Target, a ribonucleases P/MRP subunit Pop8-like domain-containing protein from Agaricomycetes: MEPANHYIRFSVSPPNTDALTLRKALQDALSQTFGLVAANTYIDILWVAEDGTEVVLRVARSNAQRVLSAVAASAAYPRLSLVKSSAFLPSLLSVEPLS

Starting nanobody: QVQLVESGGGLVQAGGSLRLSCAASGRTSSIFATGWFRQAPGKEREFVAAIISIGDIPYYADSVKGRFTISRDNAKNTVYLQMNSLKPEDTAVYYCAAIGGFSDRLSQPSEYKYWGQGTQVTVSS

Modelled complex:
């Protein structure tokens, strides 16, 4: 059972394909913005682009604003920039209907 | 860095069924979407179906909706196309293809970086 989730798509600059590095950047942003305990926020990295320019992650809906705010406030590298977020995964992916 | 191999093609009578497989190897964890395209002699390559790895979200061309089902087995790095109620107009070489970056244009062949060599499907009357 998946509880209430929120999905976030970030662009990544400079490109980075290493999920551990991306996780650490997110955790550091959270810690720096909201204090050390915030680094324990659960983040599930669902996909990292082959060229390292994008990442998709899942968080609890209750934590989504915290993650978005921390990333927006962060000056750390790699730089994560919001592309889109959604509670509904197909909406995040913006795939055009096929007709 | 990704290799795709199709299998499961063959000759079948109209109304019959076939299941195509697309086995992926190499750097499969970066695959964003896997698609099926088909090409009949003298025609352009046509989108059939695609599945996005995140959430196993399927998309279909209108001509196959309700008859074909795309699915994915992550443990086997394999995508399947179950083709039911086959018609002679489904006769084509079927190609598996994969995208490694984000795309919102799954029906466009130019979005797909990796391609298999194809498997023939022939539907007789």
């Amino acid at each position: 059972m998946e509880p209430a989730n929120h999905y976030i798509r970030f662009s990544v600059s400079p490109p980075n394909t290493d999920a551990l590095t991306l996780r650490k950047a997110l955790q550091d942003a959270l810690s720096q913005t909201f204090g050390l305990v915030a680094a324990n926020t659960y983040i599930d990295i669902l996909w990292v682009a082959e060229d390292g320019t994008e990442v998709v992650l899942r968080v609890a809906r209750s934590n989504a604003q915290r993650v978005l705010s921390a990333v927006a406030a962060s000056a750390a590298y790699p730089r994560l920039s919001l592309v889109k977020s959604s509670a509904f995964l197909p909406s995040l992916l913006s795939v055009e209907p096929l007709s | 860095q990704v290799q795709l191999v199709e299998s499961g093609g063959g000759l079948v009578q109209a109304g019959g069924s076939l299941r195509l497989s697309c086995a992926a190897s190499g750097r499969t964890s970066s695959i964003f979407a896997t698609g099926w395209f088909r090409q009949a002699p003298g025609k352009e390559r046509e989108f059939v179906a695609a599945i996005i790895s995140i959430g196993d979200i399927p998309y279909y061309a209108d001509s196959v909706k309700g008859r074909f089902t795309i699915s994915r087995d992550n443990a086997k790095n394999t995508v399947y196309l179950q083709m039911n109620s086959l018609k002679p107009e489904d006769t084509a070489v079927y190609y598996c293809a994969a995208i490694g970056g984000f795309s919102d244009r799954l029906s466009q062949p130019s979005e797909y970086k990796y391609w298999g060599q194809g498997t023939q499907v022939t539907v007789s009357s």

The site centres on a strand of the target carrying Leu46 and Trp47, with Arg9 and Val56 on nearby strands. Beside it lie an acidic loop containing Glu50 and a greasy stretch formed by helical Leu89, Pro90 and Leu93 and by Val95 in the following loop. All three nanobody CDR loops reach this surface, and residues are numbered sequentially along each chain, not by an antibody scheme.

Every structure and binding effect here is computed, not measured. Each mutant is built on the best design so far, called the reference, and compared with it.

## Position 32

What happens when F32L puts leucine in CDR1?

Result: The mutant is predicted to bind more weakly. The nanobody's Phe32 lies against target Trp47 and Leu93, while leucine keeps only Trp47. CDR3's Phe102 also loses touch with Trp47, so the ring at 32 may help organize this hydrophobic cluster.

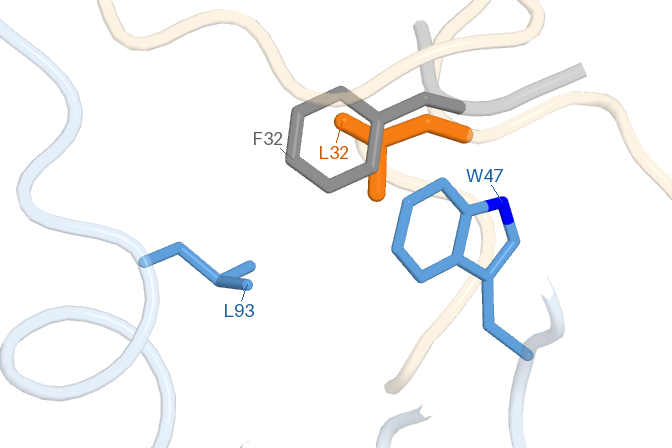
F32L beside Trp47 and Leu93, with the old side chain gray, the new one orange and target residues blue. Dashes in these pictures mark polar contacts in a single prediction; the text goes by what most predictions agree on, which may be fewer bonds.

## Position 102

How does F102Q, in CDR3, fare?

Result: By the model, it is far less likely to bind. Phe102 rests against the target's Arg9, Trp47 and Leu93, and with glutamine the nanobody cannot be placed reliably. A flexible polar amide is probably a poor substitute for a broad ring among these side chains.

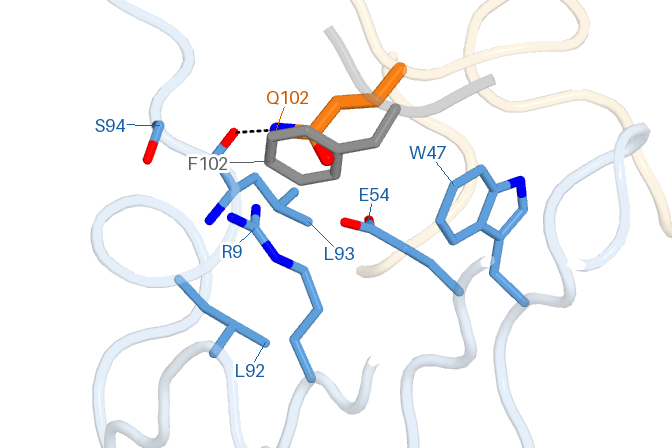
F102Q with target Arg9, Trp47, Leu93 and their neighbours.

## Positions 32, 54 and 59

What does F32Y/I54M/Y59R do across CDR1 and CDR2?

Result: Predicted binding is about the same, so the reference stays. Tyr32 keeps target Trp47 but loses Leu93, Met54 trades Leu89 for Leu93, and Arg59 adds Leu98 to the old Val95 contact. Tyrosine may pass because it preserves the ring, although gains and losses could be cancelling.

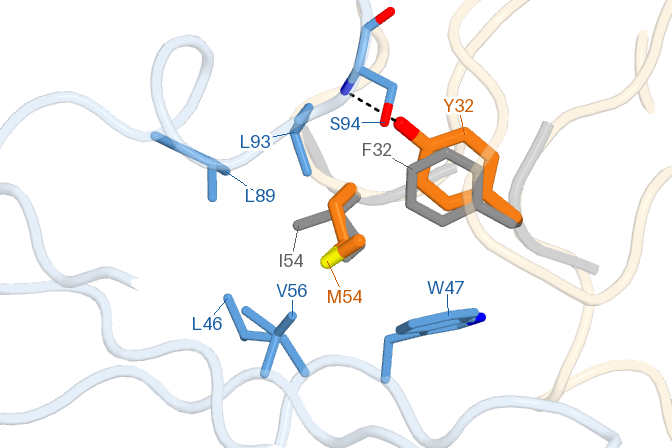
I54M and F32Y near target Leu46, Trp47, Val56, Leu89 and Leu93.

## Position 54

What about I54M alone?

Result: The model again sees no real change. Like Ile54, methionine nestles against target Leu46, Trp47 and Val56, though it reaches Leu93 in place of Leu89. This patch seems to accept either hydrophobic shape, and isoleucine stays.

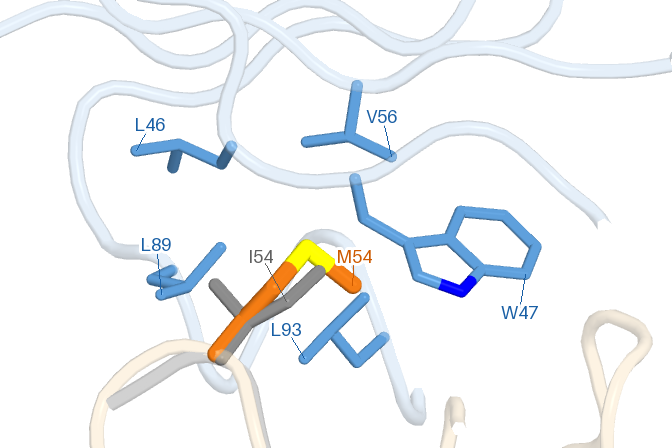
I54M among target Leu46, Trp47, Val56, Leu89 and Leu93.

## Positions 57, 59 and 102

How does I57T/Y59E/F102V, spanning CDR2 and CDR3, compare?

Result: This mutant is much less likely to bind, and the model finds no dependable arrangement for it. In the reference, Ile57 covers target Pro90, Tyr59 covers Val95, and Phe102 meets Arg9, Trp47 and Leu93. Every mutation removes hydrophobic surface, so none can be singled out.

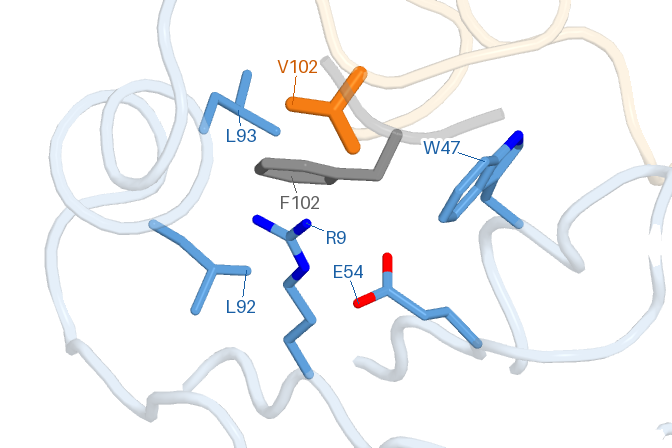
F102V with target Arg9, Trp47, Glu54, Leu92 and Leu93.

## Position 57

What follows from I57N in CDR2?

Result: The predicted chance of binding falls sharply. Ile57 leans on target Pro90, and the asparagine mutant has no convincing bound structure. Proline's nonpolar ring offers an amide no hydrogen bond, which may be why similar size is not enough.

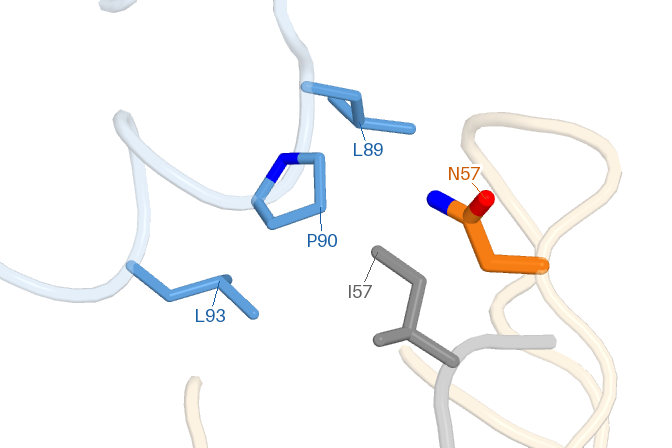
I57N near target Leu89, Pro90 and Leu93.

## Position 30

What does S30Y do in CDR1?

Result: It is predicted to bind more tightly and becomes the reference. Ser30 touches target Glu50 and hydrogen-bonds to Trp47 through its own backbone. Tyrosine keeps both, adds contact with Thr17 and Val48, and hydrogen-bonds to the Thr17 backbone. The extra reach apparently outweighs a lost contact between the nanobody's Phe102 and Trp47.

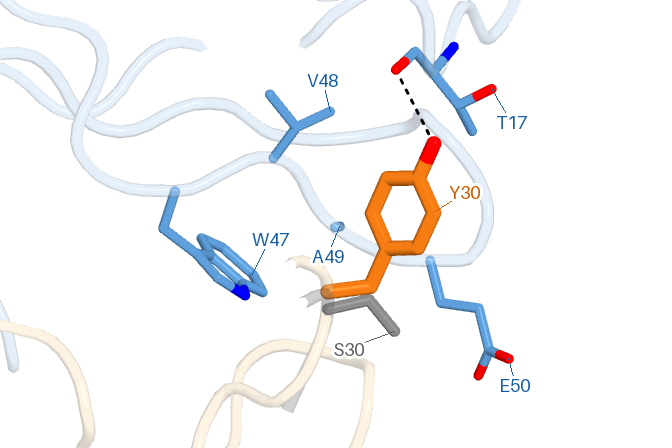
S30Y with target Thr17 and the stretch from Trp47 to Glu50.

## Position 114

How does Y114S, at the end of CDR3, affect things?

Result: Weaker binding is predicted. Tyr114 both lies against target Glu50 and hydrogen-bonds to it, whereas serine makes no lasting contact. It still has a hydroxyl, but presumably lacks the length to deliver it.

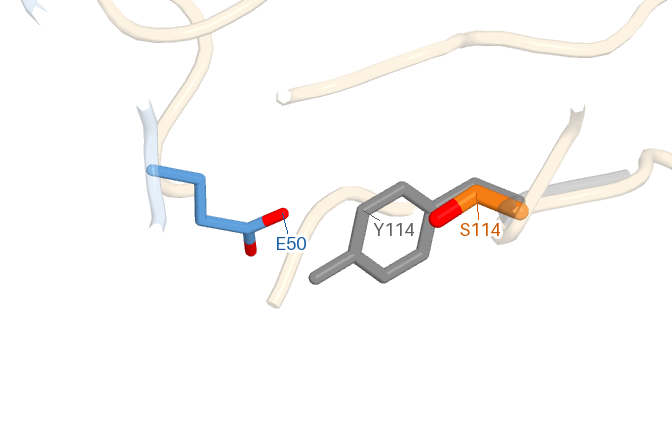
Y114S beside target Glu50.

## Position 101

What happens when G101N adds a side chain in CDR3?

Result: The model expects tighter binding, and this mutant is the new reference. Gly101 only grazes target Trp47. Asparagine settles against Asp51 and hydrogen-bonds to its backbone, a sensible role for a small amide beside a polar loop. The nanobody's Tyr30 gives up its Val48 contact along the way.

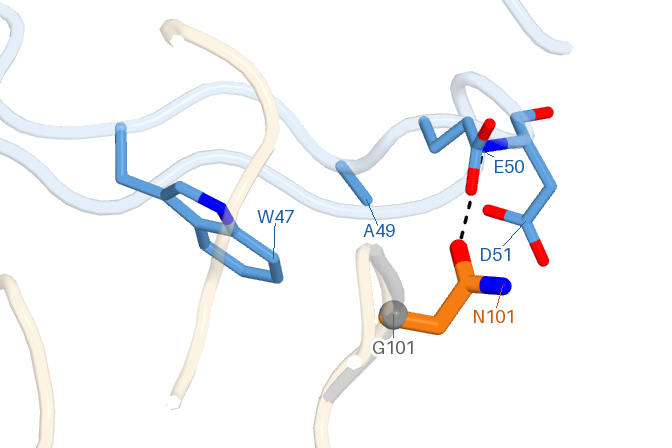
G101N with target Trp47, Ala49, Glu50 and Asp51.

## Positions 30, 59 and 100

What comes of Y30R/Y59I/G100A, one mutation in each CDR?

Result: Binding is predicted to tighten, and all three mutations carry forward. Arg30 loses tyrosine's packing against target Thr17 but hydrogen-bonds to the backbones of both Thr17 and Val48, keeping the Trp47 and Glu50 contacts. Ile59 restores a contact with Val95 that Tyr59 no longer holds in the reference.

Ala100 retains glycine's backbone-to-backbone hydrogen bond with target Glu50 and adds packing there. Meanwhile the nanobody's Phe102 regains Trp47 and picks up Glu54. The credit belongs to the set, since no mutation is tested alone.

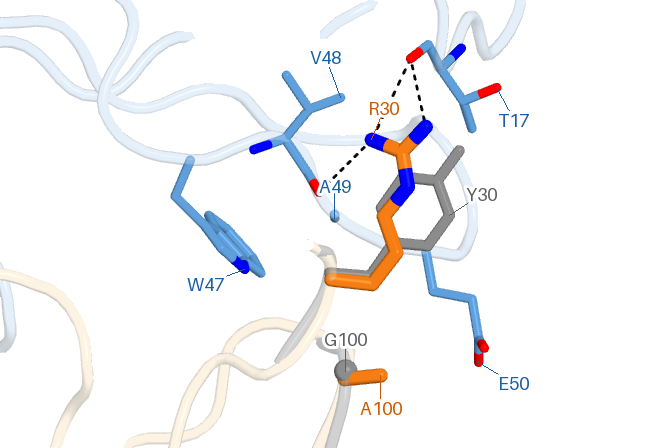
Y30R and G100A with target Thr17 and Trp47 through Glu50.

## Position 59

Does I59L make a difference in CDR2?

Result: Predicted binding is essentially unchanged. Both isomers sit against target Val95, which seems indifferent to where the side chain branches. The reference keeps Ile59.

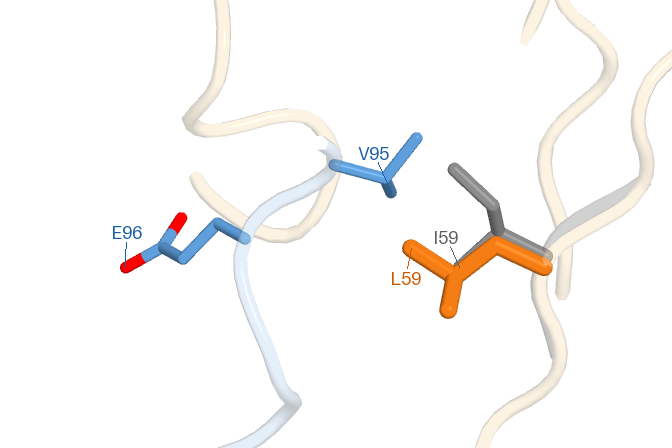
I59L beside target Val95 and Glu96.

## Position 104

What is the effect of D104T in CDR3?

Result: The mutant is about as likely to bind, by the model. Asp104 now touches target Ser94, as does threonine, while the nanobody's Ile57 slips away from Leu89. The negative charge appears dispensable, but removing it gains nothing, so Asp104 remains.

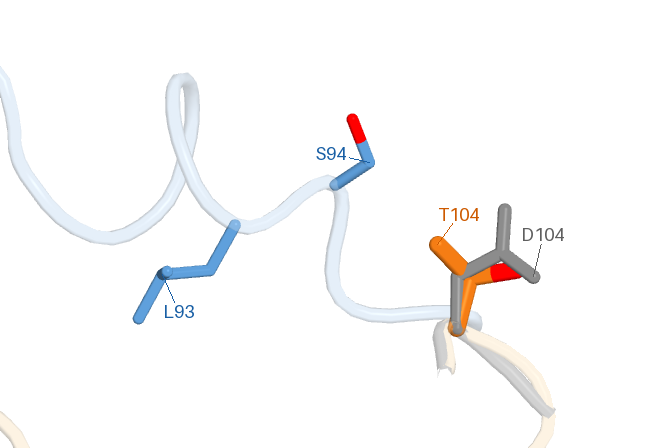
D104T near target Leu93 and Ser94.

## Positions 100, 102 and 114

How does the CDR3 combination A100T/F102L/Y114S fare?

Result: Binding becomes far less likely in the model, which yields no trustworthy complex. The mutations disturb two areas: Ala100 and Tyr114 hold target Glu50, and Phe102 spans Arg9, Trp47, Glu54 and Leu93. Y114S alone was already unfavorable in an earlier reference, but the effects of the bulkier Thr100 and the ringless Leu102 cannot be separated.

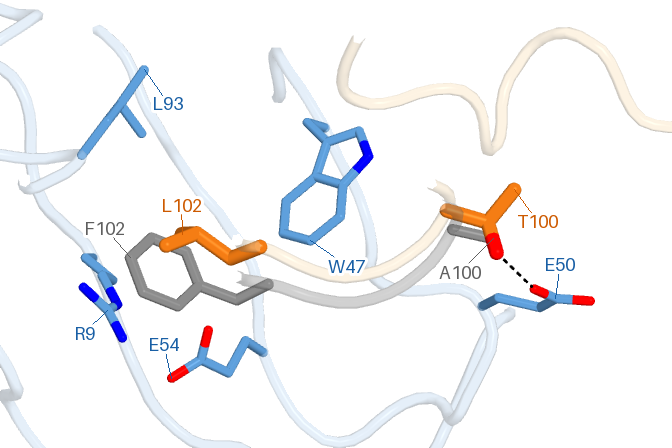
F102L and A100T with target Arg9, Trp47, Glu50, Glu54 and Leu93.

## Position 32 again

What does F32I do in CDR1?

Result: The model rates it much less likely to bind and cannot settle on a placement. Phe32 bridges target Trp47 and Leu93. Isoleucine is hydrophobic too, so together with the leucine mutant this suggests that a flat aromatic shape matters here.

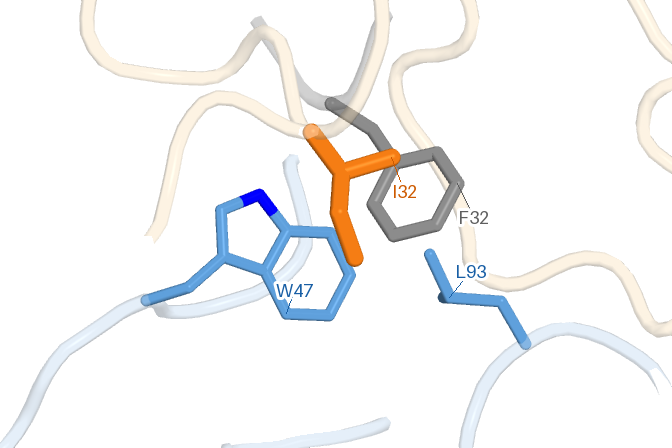
F32I beside target Trp47 and Leu93.

## Position 30 again

What happens when R30E reverses a charge in CDR1?

Result: The likelihood of binding drops steeply in the model, with no reliable docking. Arg30 donates hydrogen bonds to the backbones of target Thr17 and Val48. Charged glutamate cannot do this and would sit near acidic Glu50. Repulsion is a plausible cause, since neutral serine and tyrosine both work here in the predictions.

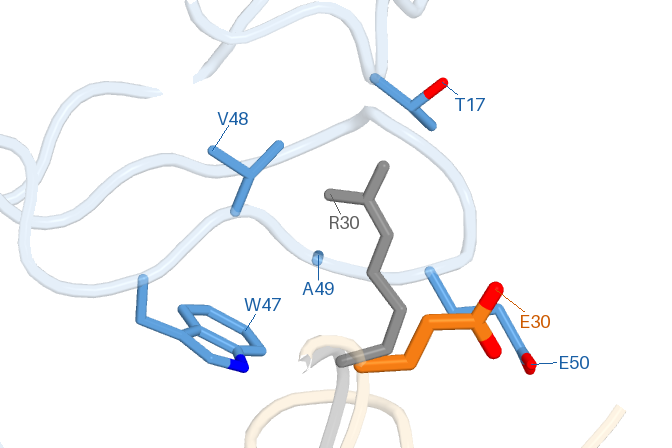
R30E, laid onto the earlier design's pose, with target Thr17 and Trp47 through Glu50.

## Positions 30, 57 and 58

How does R30K/I57L/P58A, in CDR1 and CDR2, compare?

Result: It is predicted to bind more weakly, and the reference stands. Lys30 keeps arginine's contacts except the hydrogen bond to the target's Val48 backbone. Leu57 stays on Pro90 but swaps Leu89 for Val95. Ala58 brushes Leu98, where Pro58 has no persistent contact, and the nanobody's Ile59 also reaches Leu98. The lost hydrogen bond, shifted packing or a looser loop without proline could each contribute.

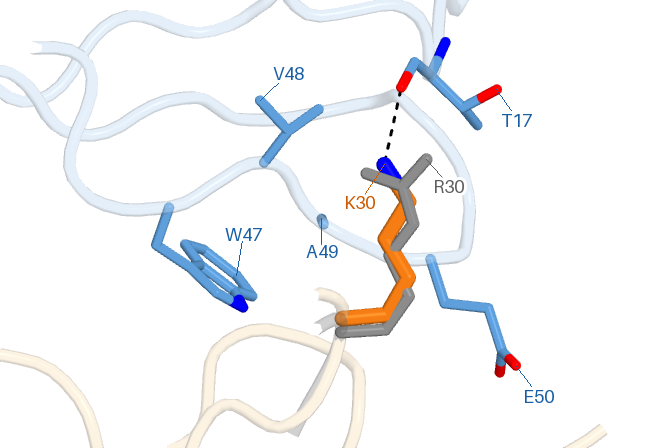
R30K with target Thr17 and Trp47 through Glu50.

## The best design

The best design carries S30R/Y59I/G100A/G101N. It has a confidently modelled interface and is predicted to bind far more tightly than the starting nanobody.

Final sequence: QVQLVESGGGLVQAGGSLRLSCAASGRTSRIFATGWFRQAPGKEREFVAAIISIGDIPIYADSVKGRFTISRDNAKNTVYLQMNSLKPEDTAVYYCAAIANFSDRLSQPSEYKYWGQGTQVTVSS

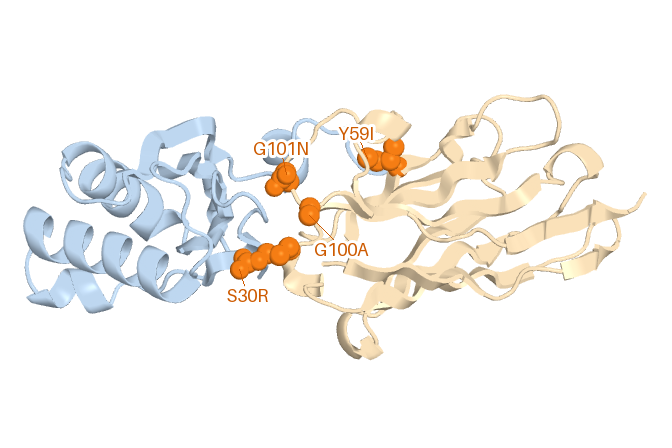
The final complex, with the target pale blue, the nanobody pale orange and side chains that differ from the start as orange spheres.

## What this target wants

The predictions favor aromatic rings at nanobody positions 32 and 102, around target Trp47 and Leu93, and hydrophobic CDR2 side chains alongside. Ile52 and Ile57 cover the stretch from Leu89 to Val95, though position 52 is untested. Position 54 accepts isoleucine or methionine, and 59 isoleucine or leucine.

Around the target's acidic loop, they favor hydrogen-bond donors with suitable reach: arginine or tyrosine at nanobody position 30 for the Thr17 backbone, Asn101 for the backbone of Glu50 and Asp51, and Tyr114 for Glu50. Small Ala100 and the untested Lys113 salt bridge also engage Glu50, while position 104 tolerates aspartate or threonine.

The changes to avoid, by the model, are an acid at 30, leucine or isoleucine at 32, a polar amide at 57 or 102, and shortening Tyr114 to serine.